# Reshaping a minibinder against a Xanthomonadaceae polyketide cyclase family protein

The target, a polyketide cyclase/dehydrase/lipid transport protein from Xanthomonadaceae: MQTPTSPDSRVQRTLSIGAPAETLLRAWCDPQVQQRLLADWAMLVSGDEQRMVWSIRLPGARQMRLESRQAEAVPGQRVRYVSEGEHDVRLDTELSVRPAPADFGTEARLRVGYALPGGAVAETLVKWLGSAPERVLGTVLRRFKALLETGEVPTLERNPSAREDDRR

The starting binder, 66 residues long: SEARLRRYRRALKKAYDYFQGEGEYEFEDYEAYRAFMAKFSKDPDAFTERDYRELVRLLRKYGIKV

The predicted pose of the binder on its target:
């Protein structure tokens, strides 16, 4: 029986960001931006817009290699990365954009599908992320918003920078 | 009236703070929030008391008082 972990739109989060759509899409593809967004969970080993290699921080001082490749880029609309990790872990990450309501700029949707082929690796990854997968996406998007609107990426230690953006 | 519009804006601001904040929400509720915000910003006078009551119901679902 196929597991329910086949890639699909398992989790997603949406946020309005006060920047143009192409600025969001371009920044999302920048490996240095990505490293700043994901610093609490991963370290960028190498790469460029087309291909990034990550070391994922796991429990017990363990690490897992993950390689992300740009699978699709539609100007003004979306960009998608397909990632493959050790033990057949796979992710499908899409950032898509549309006009935000009420002149709040651009609405960014981060959608992540993942396939875990089962076993101890799947249990470890779900356990590590599974308590709040939507919360992780929200944190990433709020960091992205802060970067694009102020030039600073909040960390988990600097709560809550998202409230400053609501004062407009 | 101005009092009516102020009440609507206050409710919409609370919705903005929640749906743009750290709280969890269902996707359909995000789309409802988006639609209320878009309707009011396009033409505040087209936003009705029925719209307001539905917005308040949405906020109440998430524990938000207006």
């Amino acid at each position: 029986m196929q597991t329910p972990t086949s890639p699909d739109s398992r989790v997603q989060r949406t946020l309005s960001i006060g920047a143009p759509a192409e600025t969001l899409l371009r920044a999302w593809c920048d490996p240095q931006v990505q490293q700043r967004l994901l610093a609490d969970w991963a370290m960028l080993v190498s790469g460029d817009e087309q291909r990034m290699v990550w070391s994922i921080r796991l429990p017990g001082a363990r690490q897992m290699r993950l390689e992300s490749r740009q699978a699709e880029a539609v100007p003004g609309q979306r960009v998608r990365y397909v990632s493959e990790g050790e033990h057949d872990v796979r992710l499908d990450t899409e950032l898509s954009v549309r006009p935000a309501p009420a002149d709040f700029g651009t609405e960014a949707r981060l959608r992540v599908g993942y396939a875990l082929p089962g076993g101890a690796v799947a249990e470890t990854l779900v356990k590590w992320l599974g308590s709040a997968p939507e919360r992780v996406l929200g944190t990433v998007l709020r960091r992205f918003k802060a970067l694009l609107e102020t030039g600073e990426v909040p960390t988990l230690e600097r709560n809550p920078s998202a409230r400053e953006d609501d004062r407009r | 009236s101005e009092a009516r519009l102020r009440r609507y804006r206050r409710a919409l601001k609370k919705a903005y703070d929640y749906f743009q904040g750290e709280g969890e929400y269902e996707f359909e509720d995000y789309e409802a929030y988006r639609a209320f915000m878009a309707k009011f910003s396009k033409d505040p006078d087209a936003f009705t008391e029925r719209d307001y009551r539905e917005l308040v119901r949405l906020l109440r679902k998430y524990g938000i008082k207006v």

The site on the target spans two strands, one carrying Gln12 to Ser16 and the other Glu107, along with Arg98, Pro99, the loop from Pro101 to Phe104, and helical Arg135 and Arg142. The binder meets it with two helices and their connecting loop. All structures and shifts in binding here come from computation, not experiment. Each mutant is compared with the parent, the best design so far.

## 1. What does Q20M/E24Y/E31S/A38V do?

In the binder, Gln20 rests on the target's Leu15 and Ser16, Glu24 and Glu31 form salt bridges with Arg135 and Arg98, and Ala38 grazes Pro101. Predicted affinity falls sharply, with no reliable binding arrangement. Removing both acids may hurt on this arginine-rich surface, but no single change can be blamed.

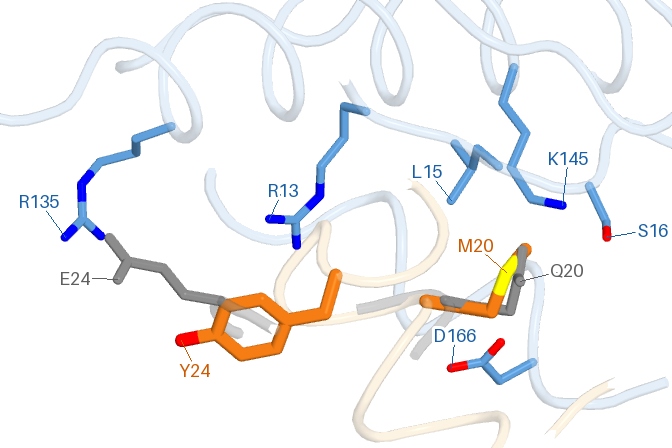
Q20M and E24Y overlaid on the parent's pose near Leu15, Ser16 and Arg135, with old side chains gray, new ones orange and target residues blue. The close-ups each come from a single predicted structure, whose polar contacts are dashed; the text counts only contacts that most of the models share.

## 2. How does Q20G fare?

Gln20, on the binder's first helix, also hydrogen-bonds to the target's Ser16 backbone. Glycine is predicted to be strongly deleterious, and the binder's placement becomes uncertain. Having no side chain, it gives up those contacts and may also loosen the helix.

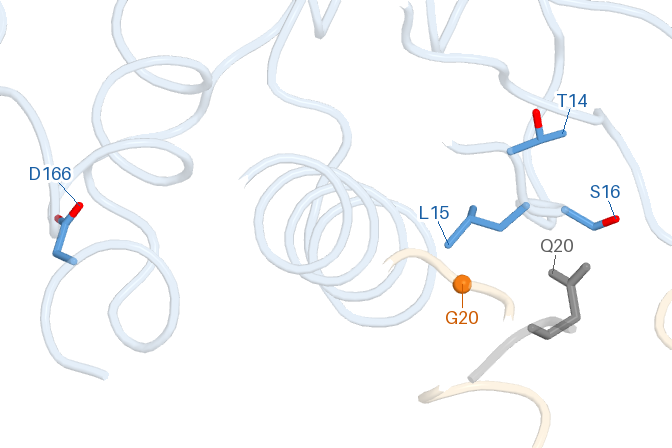
Q20G beside target Thr14, Leu15 and Ser16.

## 3. What happens with R34Q?

Arg34, on the binder's second helix, lies against the target's Arg98, Pro101 and Glu107, hydrogen-bonds to the Pro99 backbone and forms a salt bridge with Glu107. Predicted binding is greatly reduced, leaving no trustworthy pose. Glutamine avoids placing a positive charge beside Arg98, but may be too short to cover the same ground.

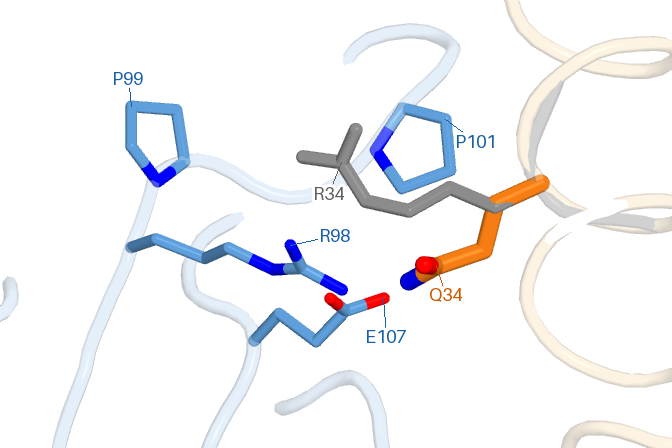
R34Q overlaid on the parent's pose near target Arg98, Pro99, Pro101 and Glu107.

## 4. And R34N?

Asparagine replaces the same arginine bridging the target's Pro99 and Glu107. This mutant badly underperforms in silico and finds no settled position. Its amide can donate hydrogen bonds, but probably cannot reach Pro99.

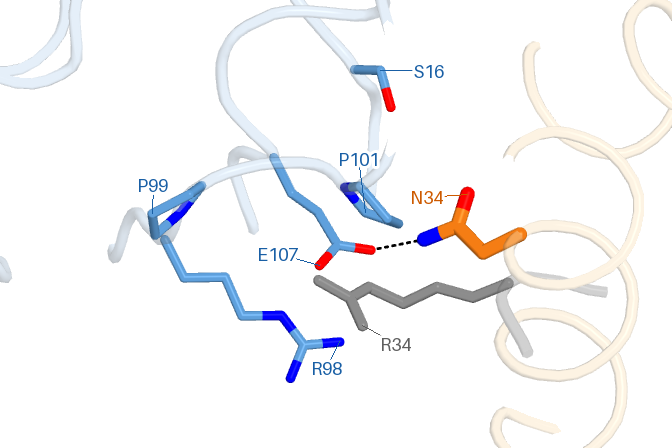
R34N with target Arg98, Pro99, Pro101 and Glu107.

## 5. What does G23N do in the loop?

The binder's Gly23 hydrogen-bonds through its backbone to the target's Arg13. With asparagine, predicted affinity decreases. That bond survives, and binder Glu22 even gains a salt bridge with Arg142, so the contacts do not explain the loss. The loop may prefer glycine's conformational freedom.

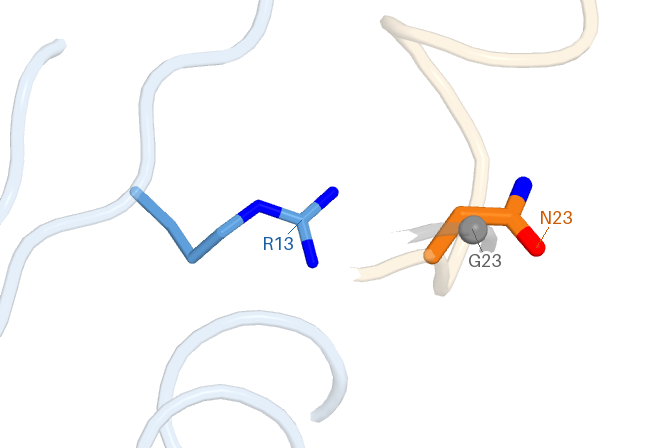
G23N next to target Arg13.

## 6. What follows from Y16K/Y25R/F27L/Y30I?

Four binder aromatics change together. Tyr16 leans on the target's Phe104 and Phe27 on Gln12, while Tyr25 hydrogen-bonds to Arg13 and the Thr14 backbone, and Tyr30 to Glu107. Predicted affinity drops steeply, and no convincing complex emerges. Lost ring contacts and two new positive charges could both contribute.

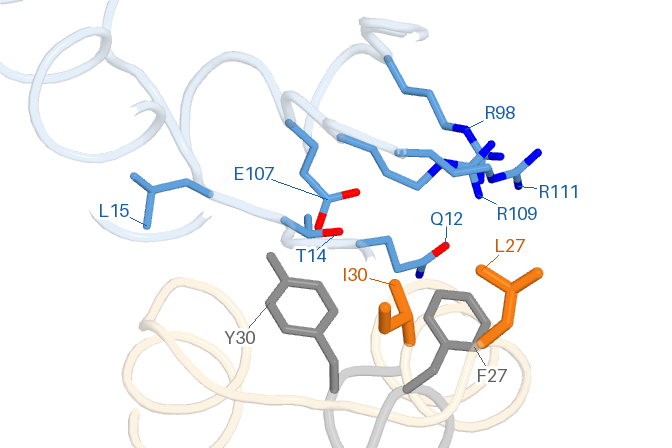
Y30I and F27L near target Gln12, Thr14 and Glu107.

## 7. How does R34L compare?

The binder's Arg34 offers both a greasy stem and a polar tip to the target patch around Pro99 and Pro101. Leucine is predicted to be highly deleterious, with the pose left in doubt. It is shorter and has no side-chain hydrogen-bond donor, suggesting that hydrophobicity alone is insufficient.

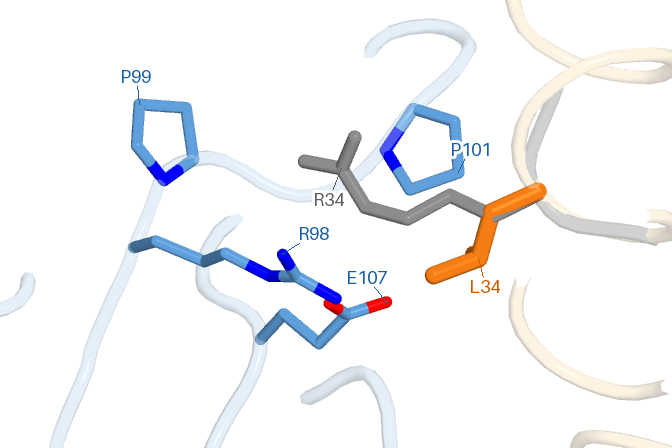
R34L overlaid on the parent's pose near target Arg98, Pro99, Pro101 and Glu107.

## 8. What does M37W bring?

Met37, on the binder's second helix, sits against the target's Pro101 and Phe104. Predicted affinity rises, and this mutant becomes the parent. Tryptophan touches the same two residues, and its broad, rigid ring probably covers their nonpolar surfaces more fully.

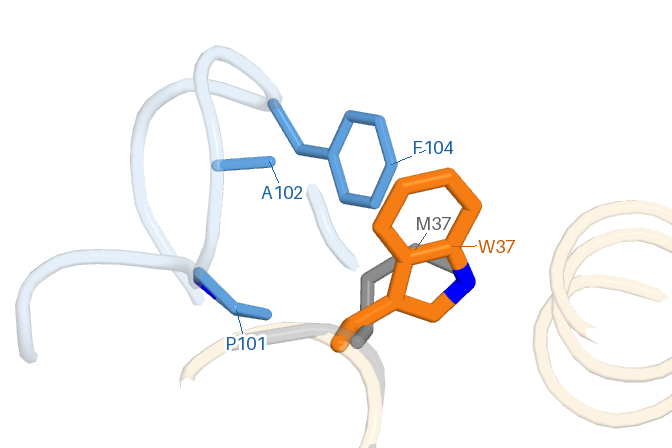
M37W against target Pro101, Ala102 and Phe104.

## 9. What is the effect of F19Y?

The binder's Phe19 only brushes the target's Thr14. Adding a hydroxyl greatly reduces predicted binding. Tyrosine lightly touches Thr14 and Leu15, and elsewhere binder Arg34 gains contact with Glu107 while Gly23 loses its hydrogen bond to Arg13. The hydroxyl may disturb the neighboring loop, though these shifts hardly account for so large a drop.

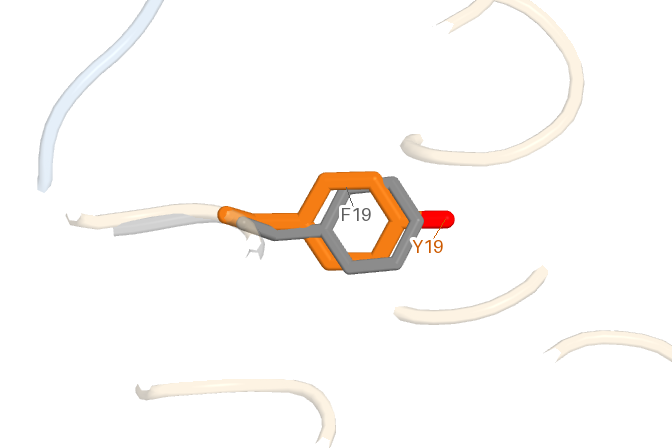
F19Y, with no target residue close enough to be drawn.

## 10. Where does F27D lead?

In this parent, Phe27 at the start of the second helix contacts the target's Gln12 and Arg109. The mutant outperforms it in silico and takes over as parent. Aspartate stays against Gln12 and adds a hydrogen bond to it. A small acid plausibly suits this polar, positively charged neighborhood, although no salt bridge appears.

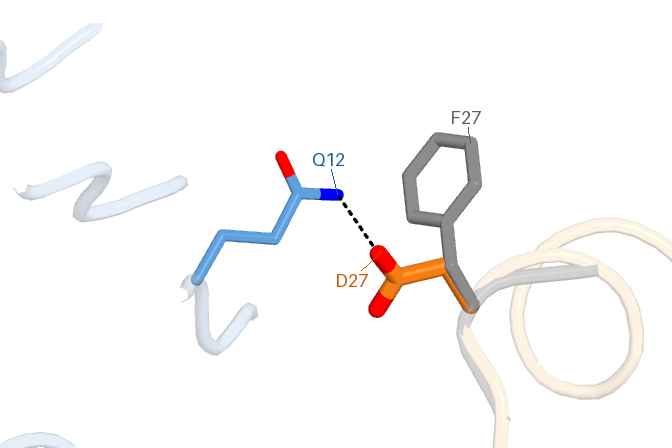
F27D beside target Gln12, with the old binder overlaid on the new pose.

## 11. How does Q20R behave?

The binder's Gln20 still lies along the target's Leu15 and bonds to the Ser16 backbone. Predicted affinity decreases dramatically, and the binder has no dependable placement. Arginine may be too long, or too positive, to copy the amide's fit against the strand.

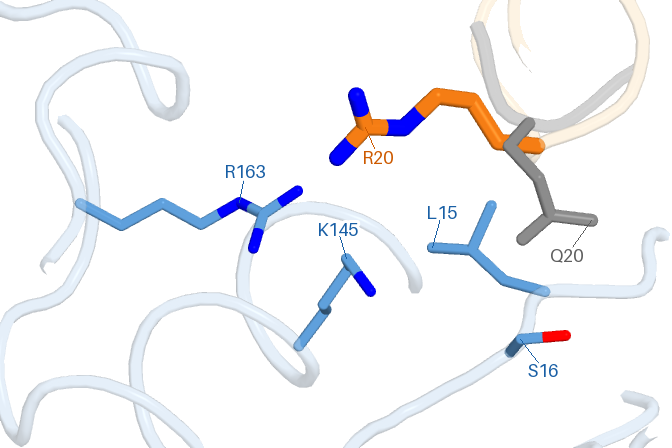
Q20R overlaid on the parent's pose near target Leu15, Ser16 and Lys145.

## 12. What about Y30M?

The binder's Tyr30 spans the target's Thr14 and Glu107, hydrogen-bonding to the latter. Methionine underperforms by a wide margin in silico, without a credible pose. It keeps some nonpolar bulk, but the flat ring and hydroxyl are probably what this spot needs.

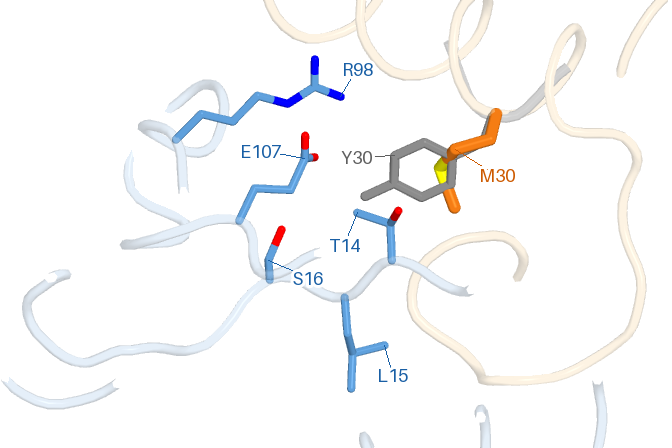
Y30M overlaid on the parent's pose near target Thr14 and Glu107.

## 13. What comes of F19L/Q20R/Y25E/R34V?

Binder Phe19 skims the target's Arg13 and Thr14, while Gln20, Tyr25 and Arg34 hydrogen-bond to its backbone at Ser16, Thr14 and Pro99, respectively. Predicted binding is severely reduced, and no clear pose remains. Q20R was already costly alone, so little can be concluded about the other three.

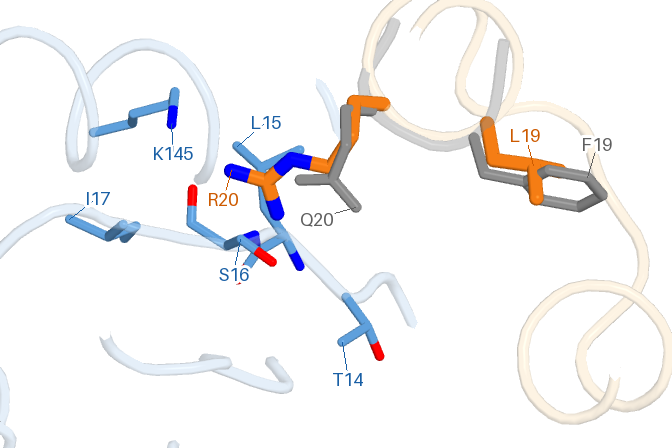
Q20R and F19L overlaid on the parent's pose near target Thr14, Leu15 and Ser16.

## 14. What does E26K/R34Y/A38L/I64V do?

Binder Glu26 and Ile64 have no lasting target contacts, Ala38 just reaches Pro101, and Arg34 bridges Pro99 and Glu107. The combination is predicted to be beneficial, and all four changes pass into the new parent.

Tyr34 retains the contacts with Arg98, Pro101 and Glu107 and the hydrogen bond to the Pro99 backbone. The salt bridge disappears, but so does the like-charge pairing with Arg98. Leu38 still only grazes Pro101, and Lys26 and Val64 make no persistent contact. Tyrosine may supply the reach that glutamine, asparagine and leucine lack, but no mutant isolates its contribution.

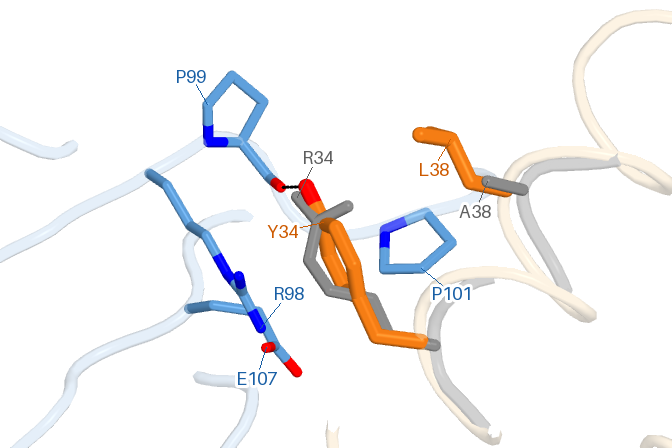
R34Y and A38L near target Arg98, Pro99, Pro101 and Glu107.

## 15. How does Q20E/Y25F/W37Y/S41A fare?

Binder Gln20, Tyr25 and Ser41 hydrogen-bond to the target backbone at Ser16, Thr14 and Ala102, and Trp37 covers Pro101, Ala102 and Phe104. Predicted affinity falls a long way, and the modelled complex is unreliable. These conservative-looking changes remove three side-chain donors and shrink a ring, any of which might matter.

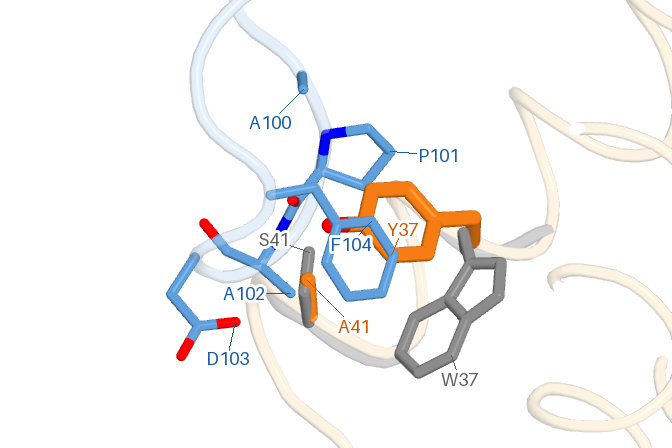
W37Y and S41A overlaid on the parent's pose near target Pro101, Ala102 and Phe104.

## 16. What happens with Y30D?

The binder's Tyr30 rests on the target's Thr14 and hydrogen-bonds to Glu107. Aspartate is predicted to be very deleterious, with no well-defined pose. Like methionine it lacks the ring and hydroxyl, and its charge may also repel Glu107.

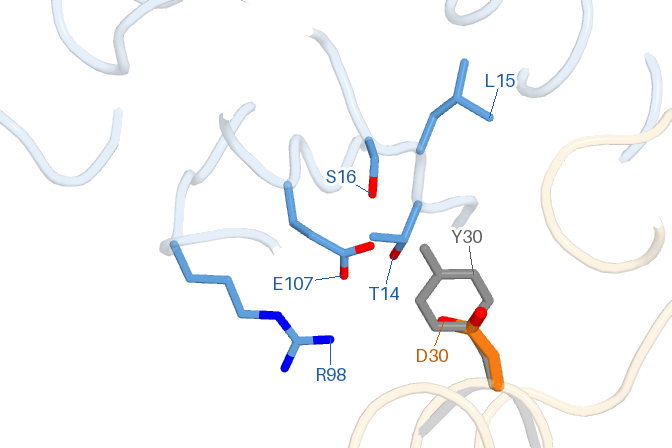
Y30D overlaid on the parent's pose near target Thr14, Arg98 and Glu107.

## What this target wants

The best design is mutant 14, carrying E26K/F27D/R34Y/M37W/A38L/I64V. It far outperforms the start in silico, and its interface is predicted with confidence.

Its sequence: SEARLRRYRRALKKAYDYFQGEGEYKDEDYEAYYAFWLKFSKDPDAFTERDYRELVRLLRKYGVKV

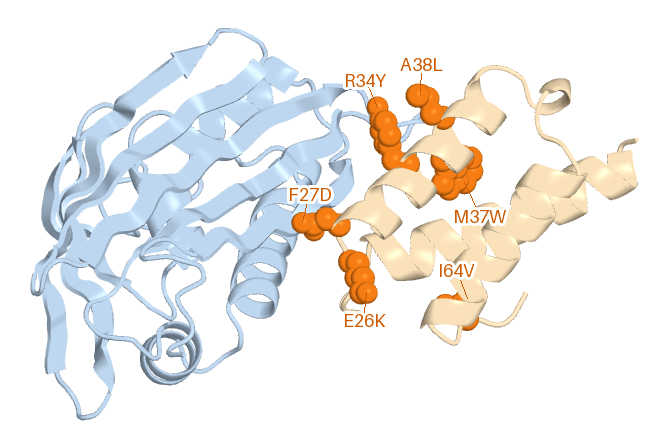
The final complex, with the target pale blue, the binder pale orange and side chains that differ from the start as orange spheres.

The predictions favor binder side chains that lie against the target while hydrogen-bonding to it: glutamine at 20 for the Ser16 backbone, tyrosine at 30 for Glu107, and a long donor at 34 for the Pro99 backbone, with tyrosine filling that role in the best design. They also favor a broad tryptophan at 37 over Pro101 and Phe104, and a small, polar aspartate at 27 beside Gln12.

The modelled interface also uses binder Tyr16 against Phe104, Tyr25 against Arg13 and Thr14, Ser41 against Ala102, and Glu24 and Glu31 paired with Arg135 and Arg98, though none was changed alone. The predictions argue against glycine or arginine at 20, shorter side chains at 30 and 34, a hydroxyl on Phe19, and asparagine in place of the loop's Gly23.